Side-chain replacements in a nanobody against an XRE family transcriptional regulator

The target is an XRE family transcriptional regulator from Alteromonadales, possibly one domain of it: MQVKSFFTERLKQARQSMKISQKDLGIKIGIDPGSASGRMNHYETGRHMPDIAILKKMATELNVPVNYFFCESEESATLACLIDKLDENGKRKLIQLLQAK
The binder is a nanobody, with each chain numbered straight through from its first residue: QVQLQESGGGLVQAGGSLRLSCAASGRNIIVLSMGWYRQAPGKERELVATINLLGDAKYADSVRGRFTIARDNAKNTVYLQMNSLNPEDTAVYYCNANVYRPPGTLDEDYWGQGTQVTVSS

This is the structural model for those sequences.
Amino acid sequence: MQVKSFFTERLKQARQSMKISQKDLGIKIGIDPGSASGRMNHYETGRHMPDIAILKKMATELNVPVNYFFCESEESATLACLIDKLDENGKRKLIQLLQAK
Amino acid sequence: QVQLQESGGGLVQAGGSLRLSCAASGRNIIVLSMGWYRQAPGKERELVATINLLGDAKYADSVRGRFTIARDNAKNTVYLQMNSLNPEDTAVYYCNANVYRPPGTLDEDYWGQGTQVTVSS
């Protein structure tokens, strides 16, 4: 098991893709402005792991599903994001396609 | 950043066929849907057909049964087979693509430059 988690890399990638700072993201998810930059830096460097409530807020603000943060491969991370863009009919159809293989 | 390359338009006699194609290119893109819209002189742009990345197609009532949309996901290319053309199909046809750049970005619509289709009687 790696000491460094895929979580920190996924968080950083999604934040940078949305072009927002660690401080701004921290404020958007409800961290006091005076501590937002420091706390977000600790999440992105792996010094602290956010609880599930903070994870859900991060996912919402970064426009990714929560499971994205824990995908160990780029392919799995991309799949998580794509599946999240399907409506229920699209998800059902994808399941059928995969079962036919 | 994202470019759409359209081809296949032109002049055709009524009853004839044309095949339009449109290829999307760009770095790290996923094309969620592609499609065709058309605009005749003096009219508003209207949907002709769309197809999502799973192959689900939608058609305008005016073209159902005559036009077929298909996509090649490996090439990010959409094709519109237009059969039994009539003069009312004369319009500029615009490729549309809804594009996503993972992770986290919002999806965006891109439009082609337009391809003239003219159906003579």

Every structure and every binding effect described here is a computed estimate, not a measurement, and would need experiments to confirm it.

Should the binder carry I30->F/Y100->Q, its affinity for the target is predicted to fall sharply. In the working design, I30 in CDR1 rests against target L82, while Y100 in CDR3 covers C81, L82 and K85. No reliable bound arrangement is predicted for the new pair, so its contacts cannot be compared. Q is more polar than this largely nonpolar patch seems to favor, but the two replacements are not separated. The working design stays unchanged.

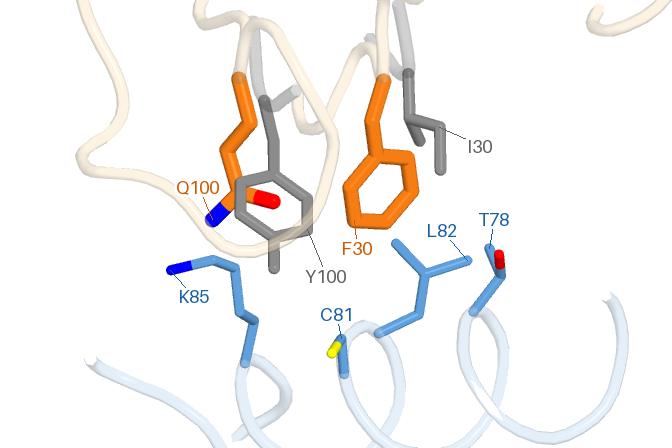
I30->F and Y100->Q near target T78, C81, L82 and K85, with the old side chains gray, the new ones orange and the target's residues blue. The close-ups each come from a single predicted structure, whose polar contacts are dashed; the text goes by what most predictions agree on, which may be fewer bonds.

Once D56->Q/T105->P is introduced, the binder becomes, by prediction, a tighter binder. D56 in CDR2 forms a salt bridge with target K93; Q56 still touches K93 but gives up that charge pairing. In CDR3, T105 meets only S17, whereas P105 reaches A14, S17, M18, N63 and V64, and its backbone hydrogen-bonds to K85. The wider, partly nonpolar contact may outweigh the lost salt bridge. P102 also gains T78, while Y100 loses C81 and P103 loses Y68. Both replacements are carried forward.

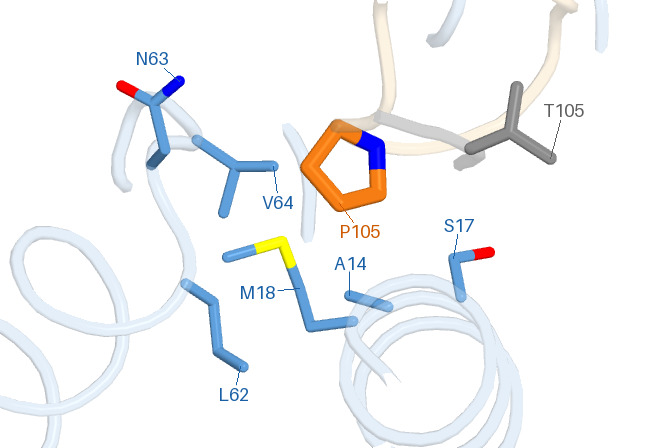
T105->P beside target A14, S17, M18, L62, N63 and V64.

Carrying I30->Y/P103->N, the binder is, in relation to the working design, predicted to be severely impaired in binding. I30 starts against L82, and P103 in CDR3 has only slight contact with Q13 and E74. Neither new side chain can be placed dependably on the target. Y is larger and more polar than I, which may suit the spot by L82 poorly, though P103->N could equally be responsible. Neither replacement is kept.

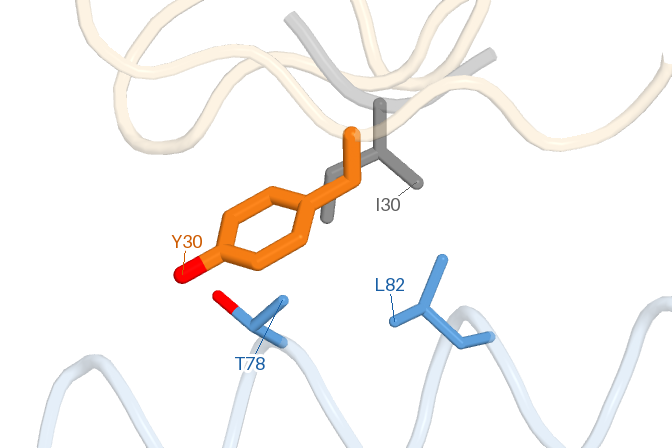
I30->Y near target T78 and L82.

Should the binder carry L54->W/Q56->M/P103->I, its affinity for the target is predicted to fall by a large margin. L54 in CDR2 lies over L86, G90, K93 and L94, with Q56 beside K93 and P103 lightly touching Q13 and E74. The candidate has no trustworthy predicted arrangement at any of the three positions. W is much bulkier than L and may be too large for this site, but the other two changes cloud the inference. The working design keeps L54, Q56 and P103.

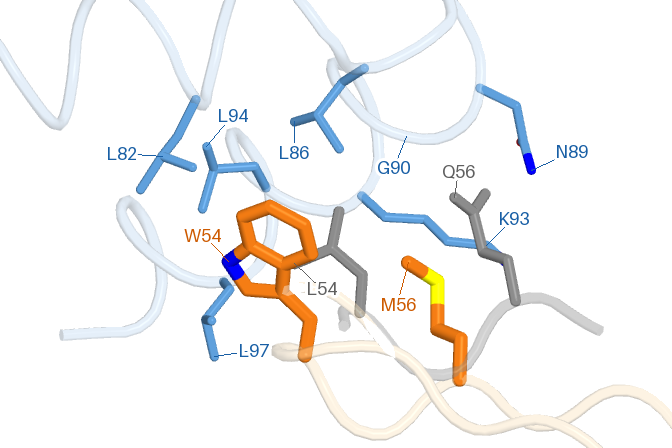
L54->W and Q56->M near target L82, L86, N89, G90, K93, L94 and L97.

Once S33->T/Y100->H is introduced, the binder becomes, on the computed estimate, a much weaker binder. S33 in CDR1 has no lasting contact with the target, while Y100 covers L82 and K85. The new bound state is too uncertain to say what T33 or H100 would touch. H keeps an aromatic ring but is more polar than Y, a possible drawback beside L82. The pair is set aside.

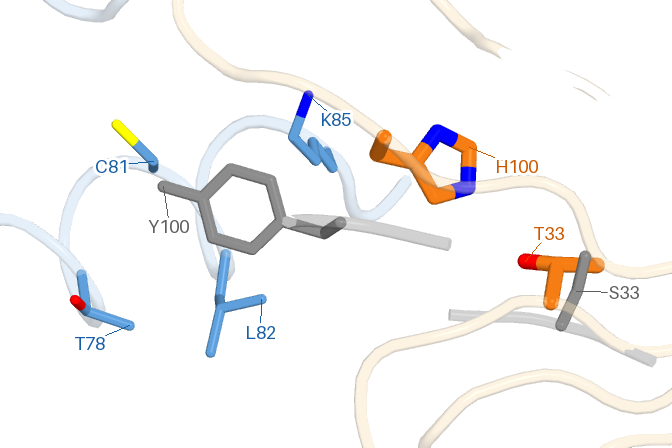
S33->T and Y100->H near target T78, C81, L82 and K85.

Carrying L54->V/L106->S, the binder is, in relation to the working design, predicted to be improved in binding. V54 keeps the contacts of L54 with L86, G90, K93 and L94 and adds L97. In CDR3, L106 only grazes S17; S106 hydrogen-bonds to it through both backbone and side chain, including a side-chain bond to the backbone of S17. A small polar residue plausibly suits this polar neighbor. Q56 also gains a hydrogen bond to D87 and contact with G90, and Y100 regains C81, while P102 loses T78. Both replacements join the working design, their separate shares unknown.

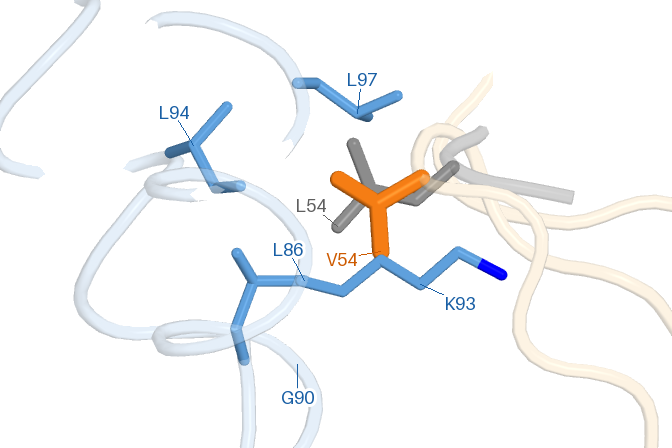
L54->V near target L86, G90, K93, L94 and L97.

Should the binder carry Y100->F/P103->L, its affinity for the target is predicted to fall heavily. Y100 touches C81, L82 and K85, and P103 now rests on Q13. F differs from Y only by lacking the hydroxyl group, and L103 remains nonpolar, yet the candidate yields no dependable arrangement. The known contacts do not explain so large a loss or show which replacement causes it. Y100 and P103 remain.

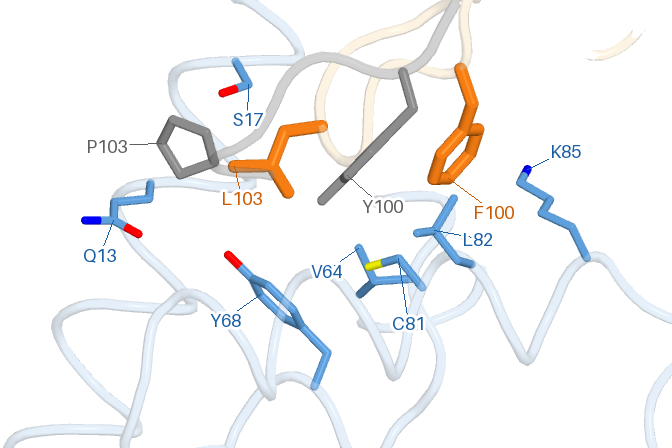
Y100->F and P103->L near target Q13, S17, V64, Y68, C81, L82 and K85.

Once I30->P/G55->A is introduced, the binder becomes, by prediction, a weaker binder. I30 sits firmly against L82, but P30 makes only faint contact there. In CDR2, G55 and A55 alike merely brush K93. L32 gains L82 and Y100 gains T78, while the backbone of S106 loses its hydrogen bond to S17. P is smaller than I and may cover L82 less well, although the pair cannot be disentangled. The working design is unchanged.

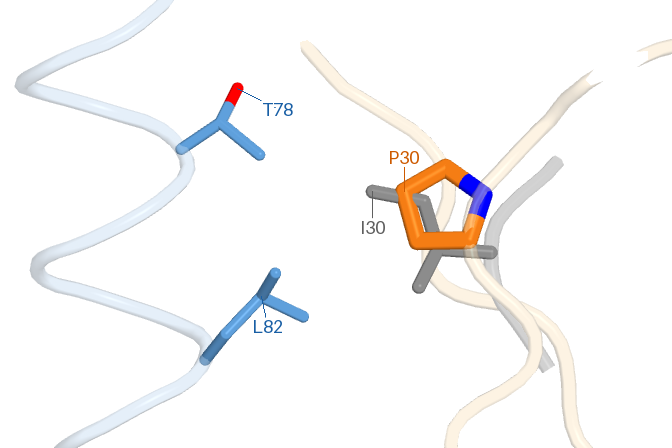
I30->P near target T78 and L82.

Carrying Y100->A/G104->P, the binder is, in relation to the working design, predicted to be badly impaired in binding. Y100 spans C81, L82 and K85; A100 retains only L82. G104 lightly touches S17, Y68 and C81, and P104 lightly touches S17, N63, V64 and C81. Elsewhere I30 loses L82, and backbone hydrogen bonds from P105 to K85 and from S106 to S17 disappear. The small A side chain probably leaves part of the patch uncovered, but G104->P may contribute. Neither is adopted.

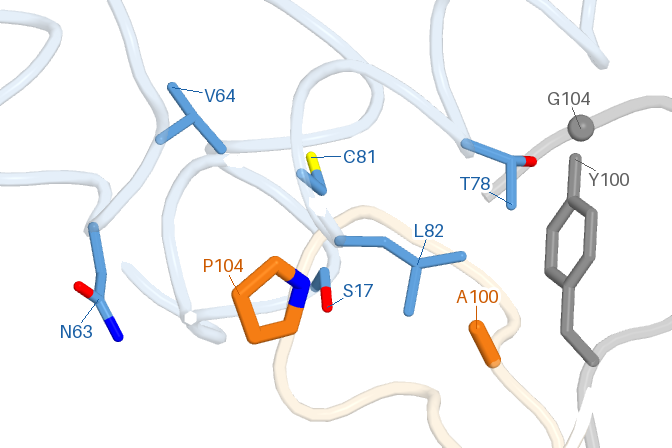
Y100->A and G104->P near target S17, N63, V64, T78, C81 and L82.

Should the binder carry Y100->T/G104->Q, its affinity for the target is predicted to fall far below that of the working design. Y100 again begins on C81, L82 and K85, with G104 close to S17, Y68 and C81 but only lightly engaged. The contacts of T100 and Q104 cannot be predicted with confidence. T is smaller and lacks Y's ring, so it may cover the patch poorly; the effect of Q104 remains unseparated. The earlier residues stay.

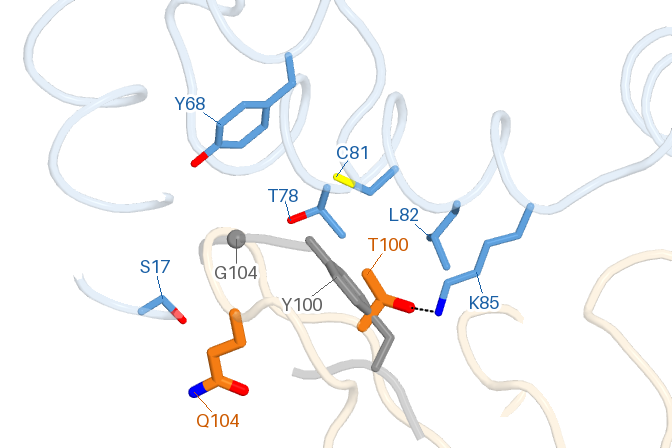
Y100->T and G104->Q near target S17, Y68, T78, C81, L82 and K85.

Once S33->T/Y100->M/D107->F is introduced, the binder becomes, on the computed estimate, a tighter binder. T33, like S33, has no lasting target contact. M100 moves from the old Y100 patch to T78, while F107 replaces D107's salt bridge with K85 by contact with C81, L82 and K85. F's aromatic, nonpolar side chain may therefore take over the covering role of Y100. V54 gains a backbone hydrogen bond to K93; P105 gains Y68 but loses S17, M18 and its backbone bond to K85. All three replacements are carried forward together.

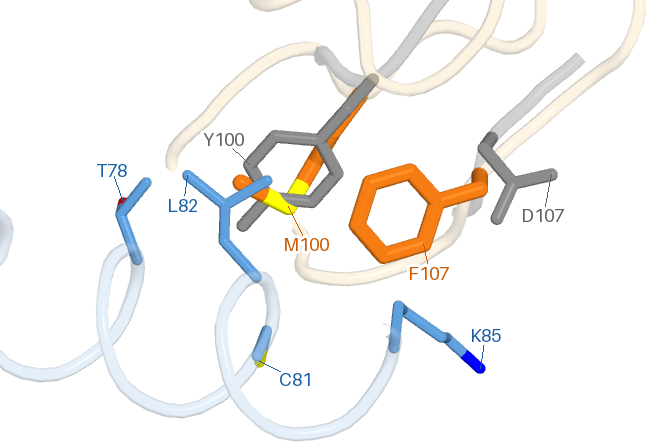
Y100->M and D107->F near target T78, C81, L82 and K85.

Carrying P105->L/F107->T, the binder is, in relation to the working design, predicted to be greatly impaired in binding. L105 keeps P105's contacts with A14, V64 and Y68, adding C81 and a backbone hydrogen bond to S17. T107, however, has only slight contact with K85, where F107 covered C81, L82 and K85. T's smaller, more polar side chain may explain part of the loss. M100 trades T78 for L82, G55 gains a backbone bond to K93, V54 loses contact with K93, and P103 loses Q13. P105 and F107 stay.

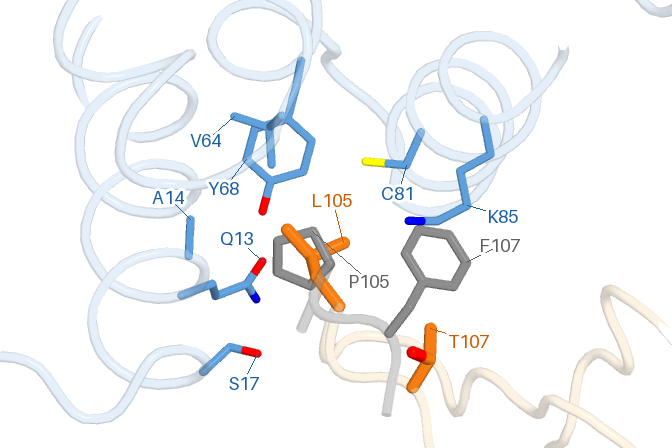
P105->L and F107->T near target Q13, A14, S17, V64, Y68, C81 and K85.

Should the binder carry P105->T/E108->P, its affinity for the target is predicted to fall. T105 retains A14, V64 and Y68 and gains C81 plus a backbone hydrogen bond to S17. Neither E108 nor P108 has a lasting target contact. Meanwhile S106 loses its backbone and side-chain hydrogen bonds to S17, and F107 loses C81. These mixed changes do not settle which replacement is harmful. The working design keeps both original residues.

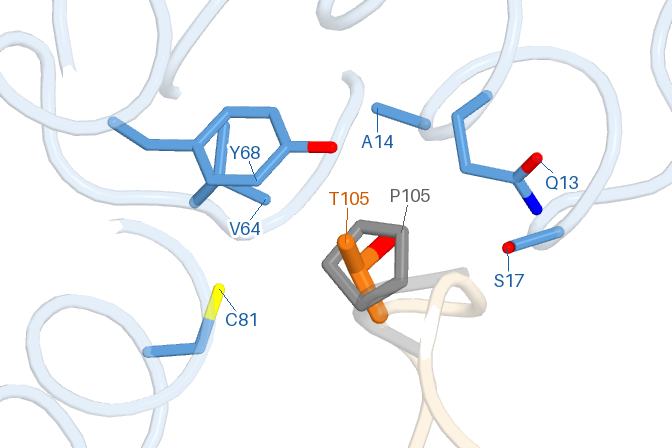
P105->T near target Q13, A14, S17, V64, Y68 and C81.

Once I30->L/G104->R is introduced, the binder becomes, by prediction, neither a tighter nor a weaker binder. L30 stays against L82, as expected for a nonpolar residue of similar size. G104 lightly touches Q13 and S17; R104 lightly touches S17 alone. The backbone of S106 loses its bond to S17, and F107 loses L82, without a clear predicted penalty. With no gain, the pair is not carried forward.

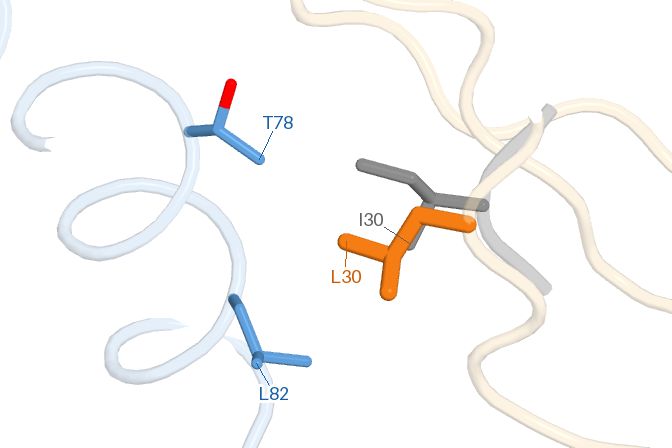
I30->L near target T78 and L82.

Carrying I30->M/Q56->L, the binder is, in relation to the working design, predicted to be impaired in binding. M30 leaves L82 for a slight contact with T78. Q56 hydrogen-bonds to D87 and touches G90, whereas L56 lies against N89 and K93. L's nonpolar side chain cannot replace that hydrogen bond, a plausible cost, though the change at I30 may matter too. V54 gains G90 but loses its backbone bond to K93. I30 and Q56 are retained.

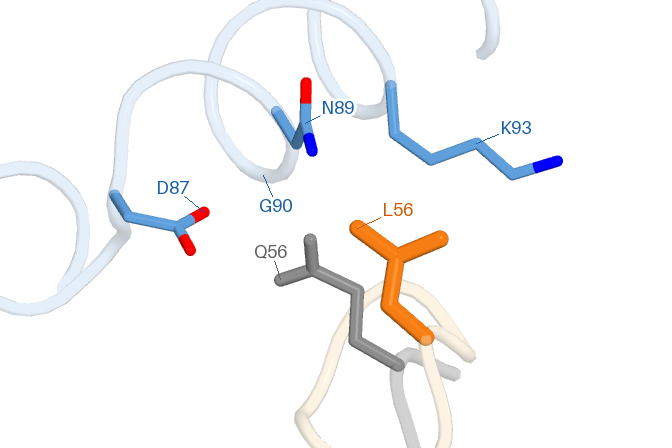
Q56->L near target D87, N89, G90 and K93.

Should the binder carry P103->L/F107->W, its affinity for the target is predicted to fall steeply. P103 gives up Q13 when replaced by L. W107 holds C81 and K85 and adds N63, but loses L82. M100 gains L82, P102 gains T78 and the backbone of G104 bonds to Y68; L32 loses K85, and S106 loses its backbone and side-chain bonds to S17. W's extra bulk may disturb this region, although P103->L is not ruled out. The working design stands.

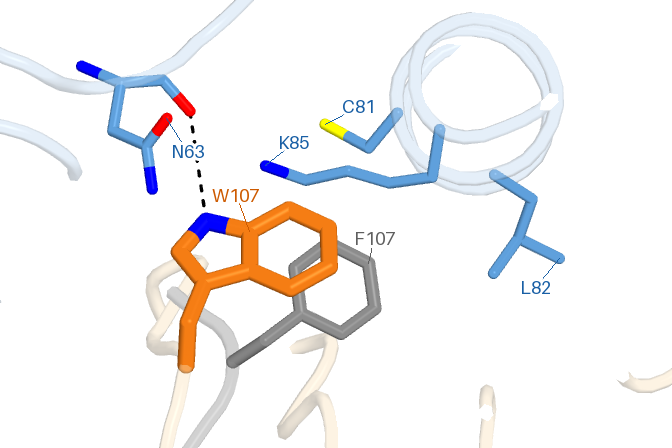
F107->W near target N63, C81, L82 and K85.

Once G55->Y/G104->Q is introduced, the binder becomes, on the computed estimate, a tighter binder. G55 only brushes K93, while Y55 reaches L97, where its aromatic ring plausibly offers useful nonpolar contact. Q104 touches S17 lightly, much as G104 did, but no longer reaches Q13. V54 gains G90 and P105 gains Q13; S106 loses its backbone bond to S17 but keeps a hydrogen bond there. Both replacements enter the working design, without proof that each helps.

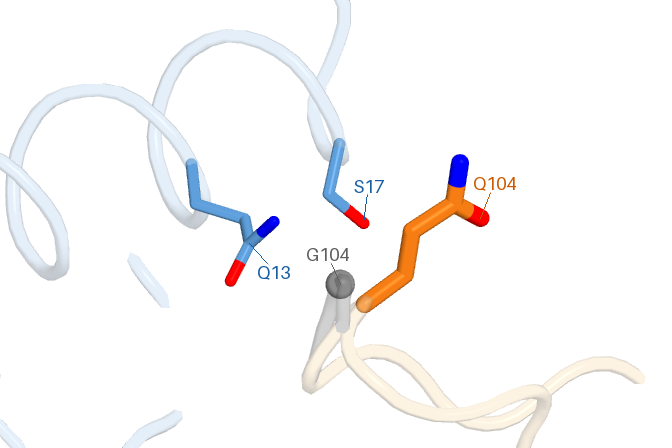
G104->Q near target Q13 and S17.

Carrying V54->D/S106->L, the binder is, in relation to the working design, predicted to be profoundly impaired in binding. V54 covers L86, G90, K93, L94 and L97; D54 loses those contacts and sits near D87, which has the same negative charge. L106 swaps S106's hydrogen bond for ordinary contact with S17. Like charges and lost nonpolar cover may explain the decline, but S106->L is not isolated. Y55 also loses L97 and P105 loses Q13. V54 and S106 remain.

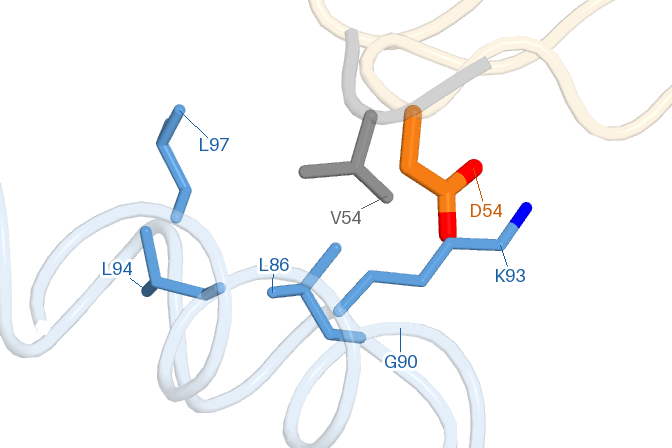
V54->D near target L86, G90, K93, L94 and L97.

The overall best is the candidate that introduced G55->Y/G104->Q, predicted to bind far better than the starting nanobody: QVQLQESGGGLVQAGGSLRLSCAASGRNIIVLTMGWYRQAPGKERELVATINLVYQAKYADSVRGRFTIARDNAKNTVYLQMNSLNPEDTAVYYCNANVMRPPQPSFEDYWGQGTQVTVSS

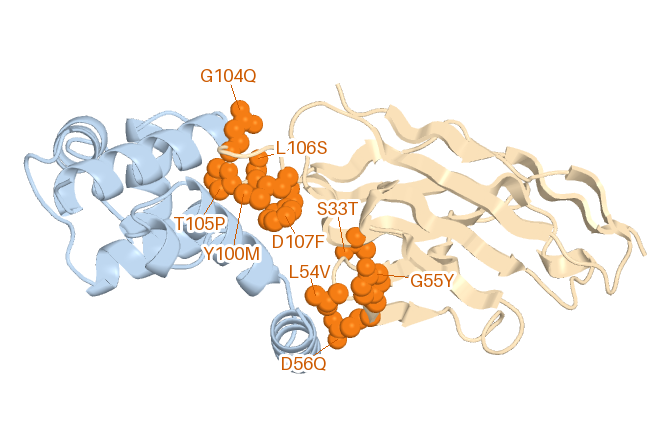
The whole final complex, with the target pale blue, the binder pale orange and the side chains that differ from the start shown as orange spheres.

The predictions favor a binder that covers the target's nonpolar patches while meeting its polar edges. At position 54, a compact nonpolar V suits L86, G90, K93, L94 and L97; bulky W and negative D both appear in much weaker candidates. Y55 extends this surface to L97. Q56 can bond to D87, and its replacement by M or L accompanies losses, though never alone.

In CDR1, I30 suits L82, and L appears tolerable there. F, Y, P and M are less promising, with the caution that each was paired with another change. L32 supports the same side of the interface through K85.

In CDR3, F107 is favored over C81, L82 and K85, alongside M100 at T78 and C81. The failed Y100 replacements all came before F107 was present, so they do not show what position 100 tolerates now. T107 and W107 look unfavorable in their combinations. P105 serves Q13, A14, V64 and Y68; L and T there come with losses despite added contacts, so contact number alone is a poor guide. S106 suits S17 through hydrogen bonding.

The predictions advise against placing negative charge near D87, or small polar residues where F107 covers the patch. They also favor leaving P103 alone, since every candidate changing it fares much worse, though none tests it by itself.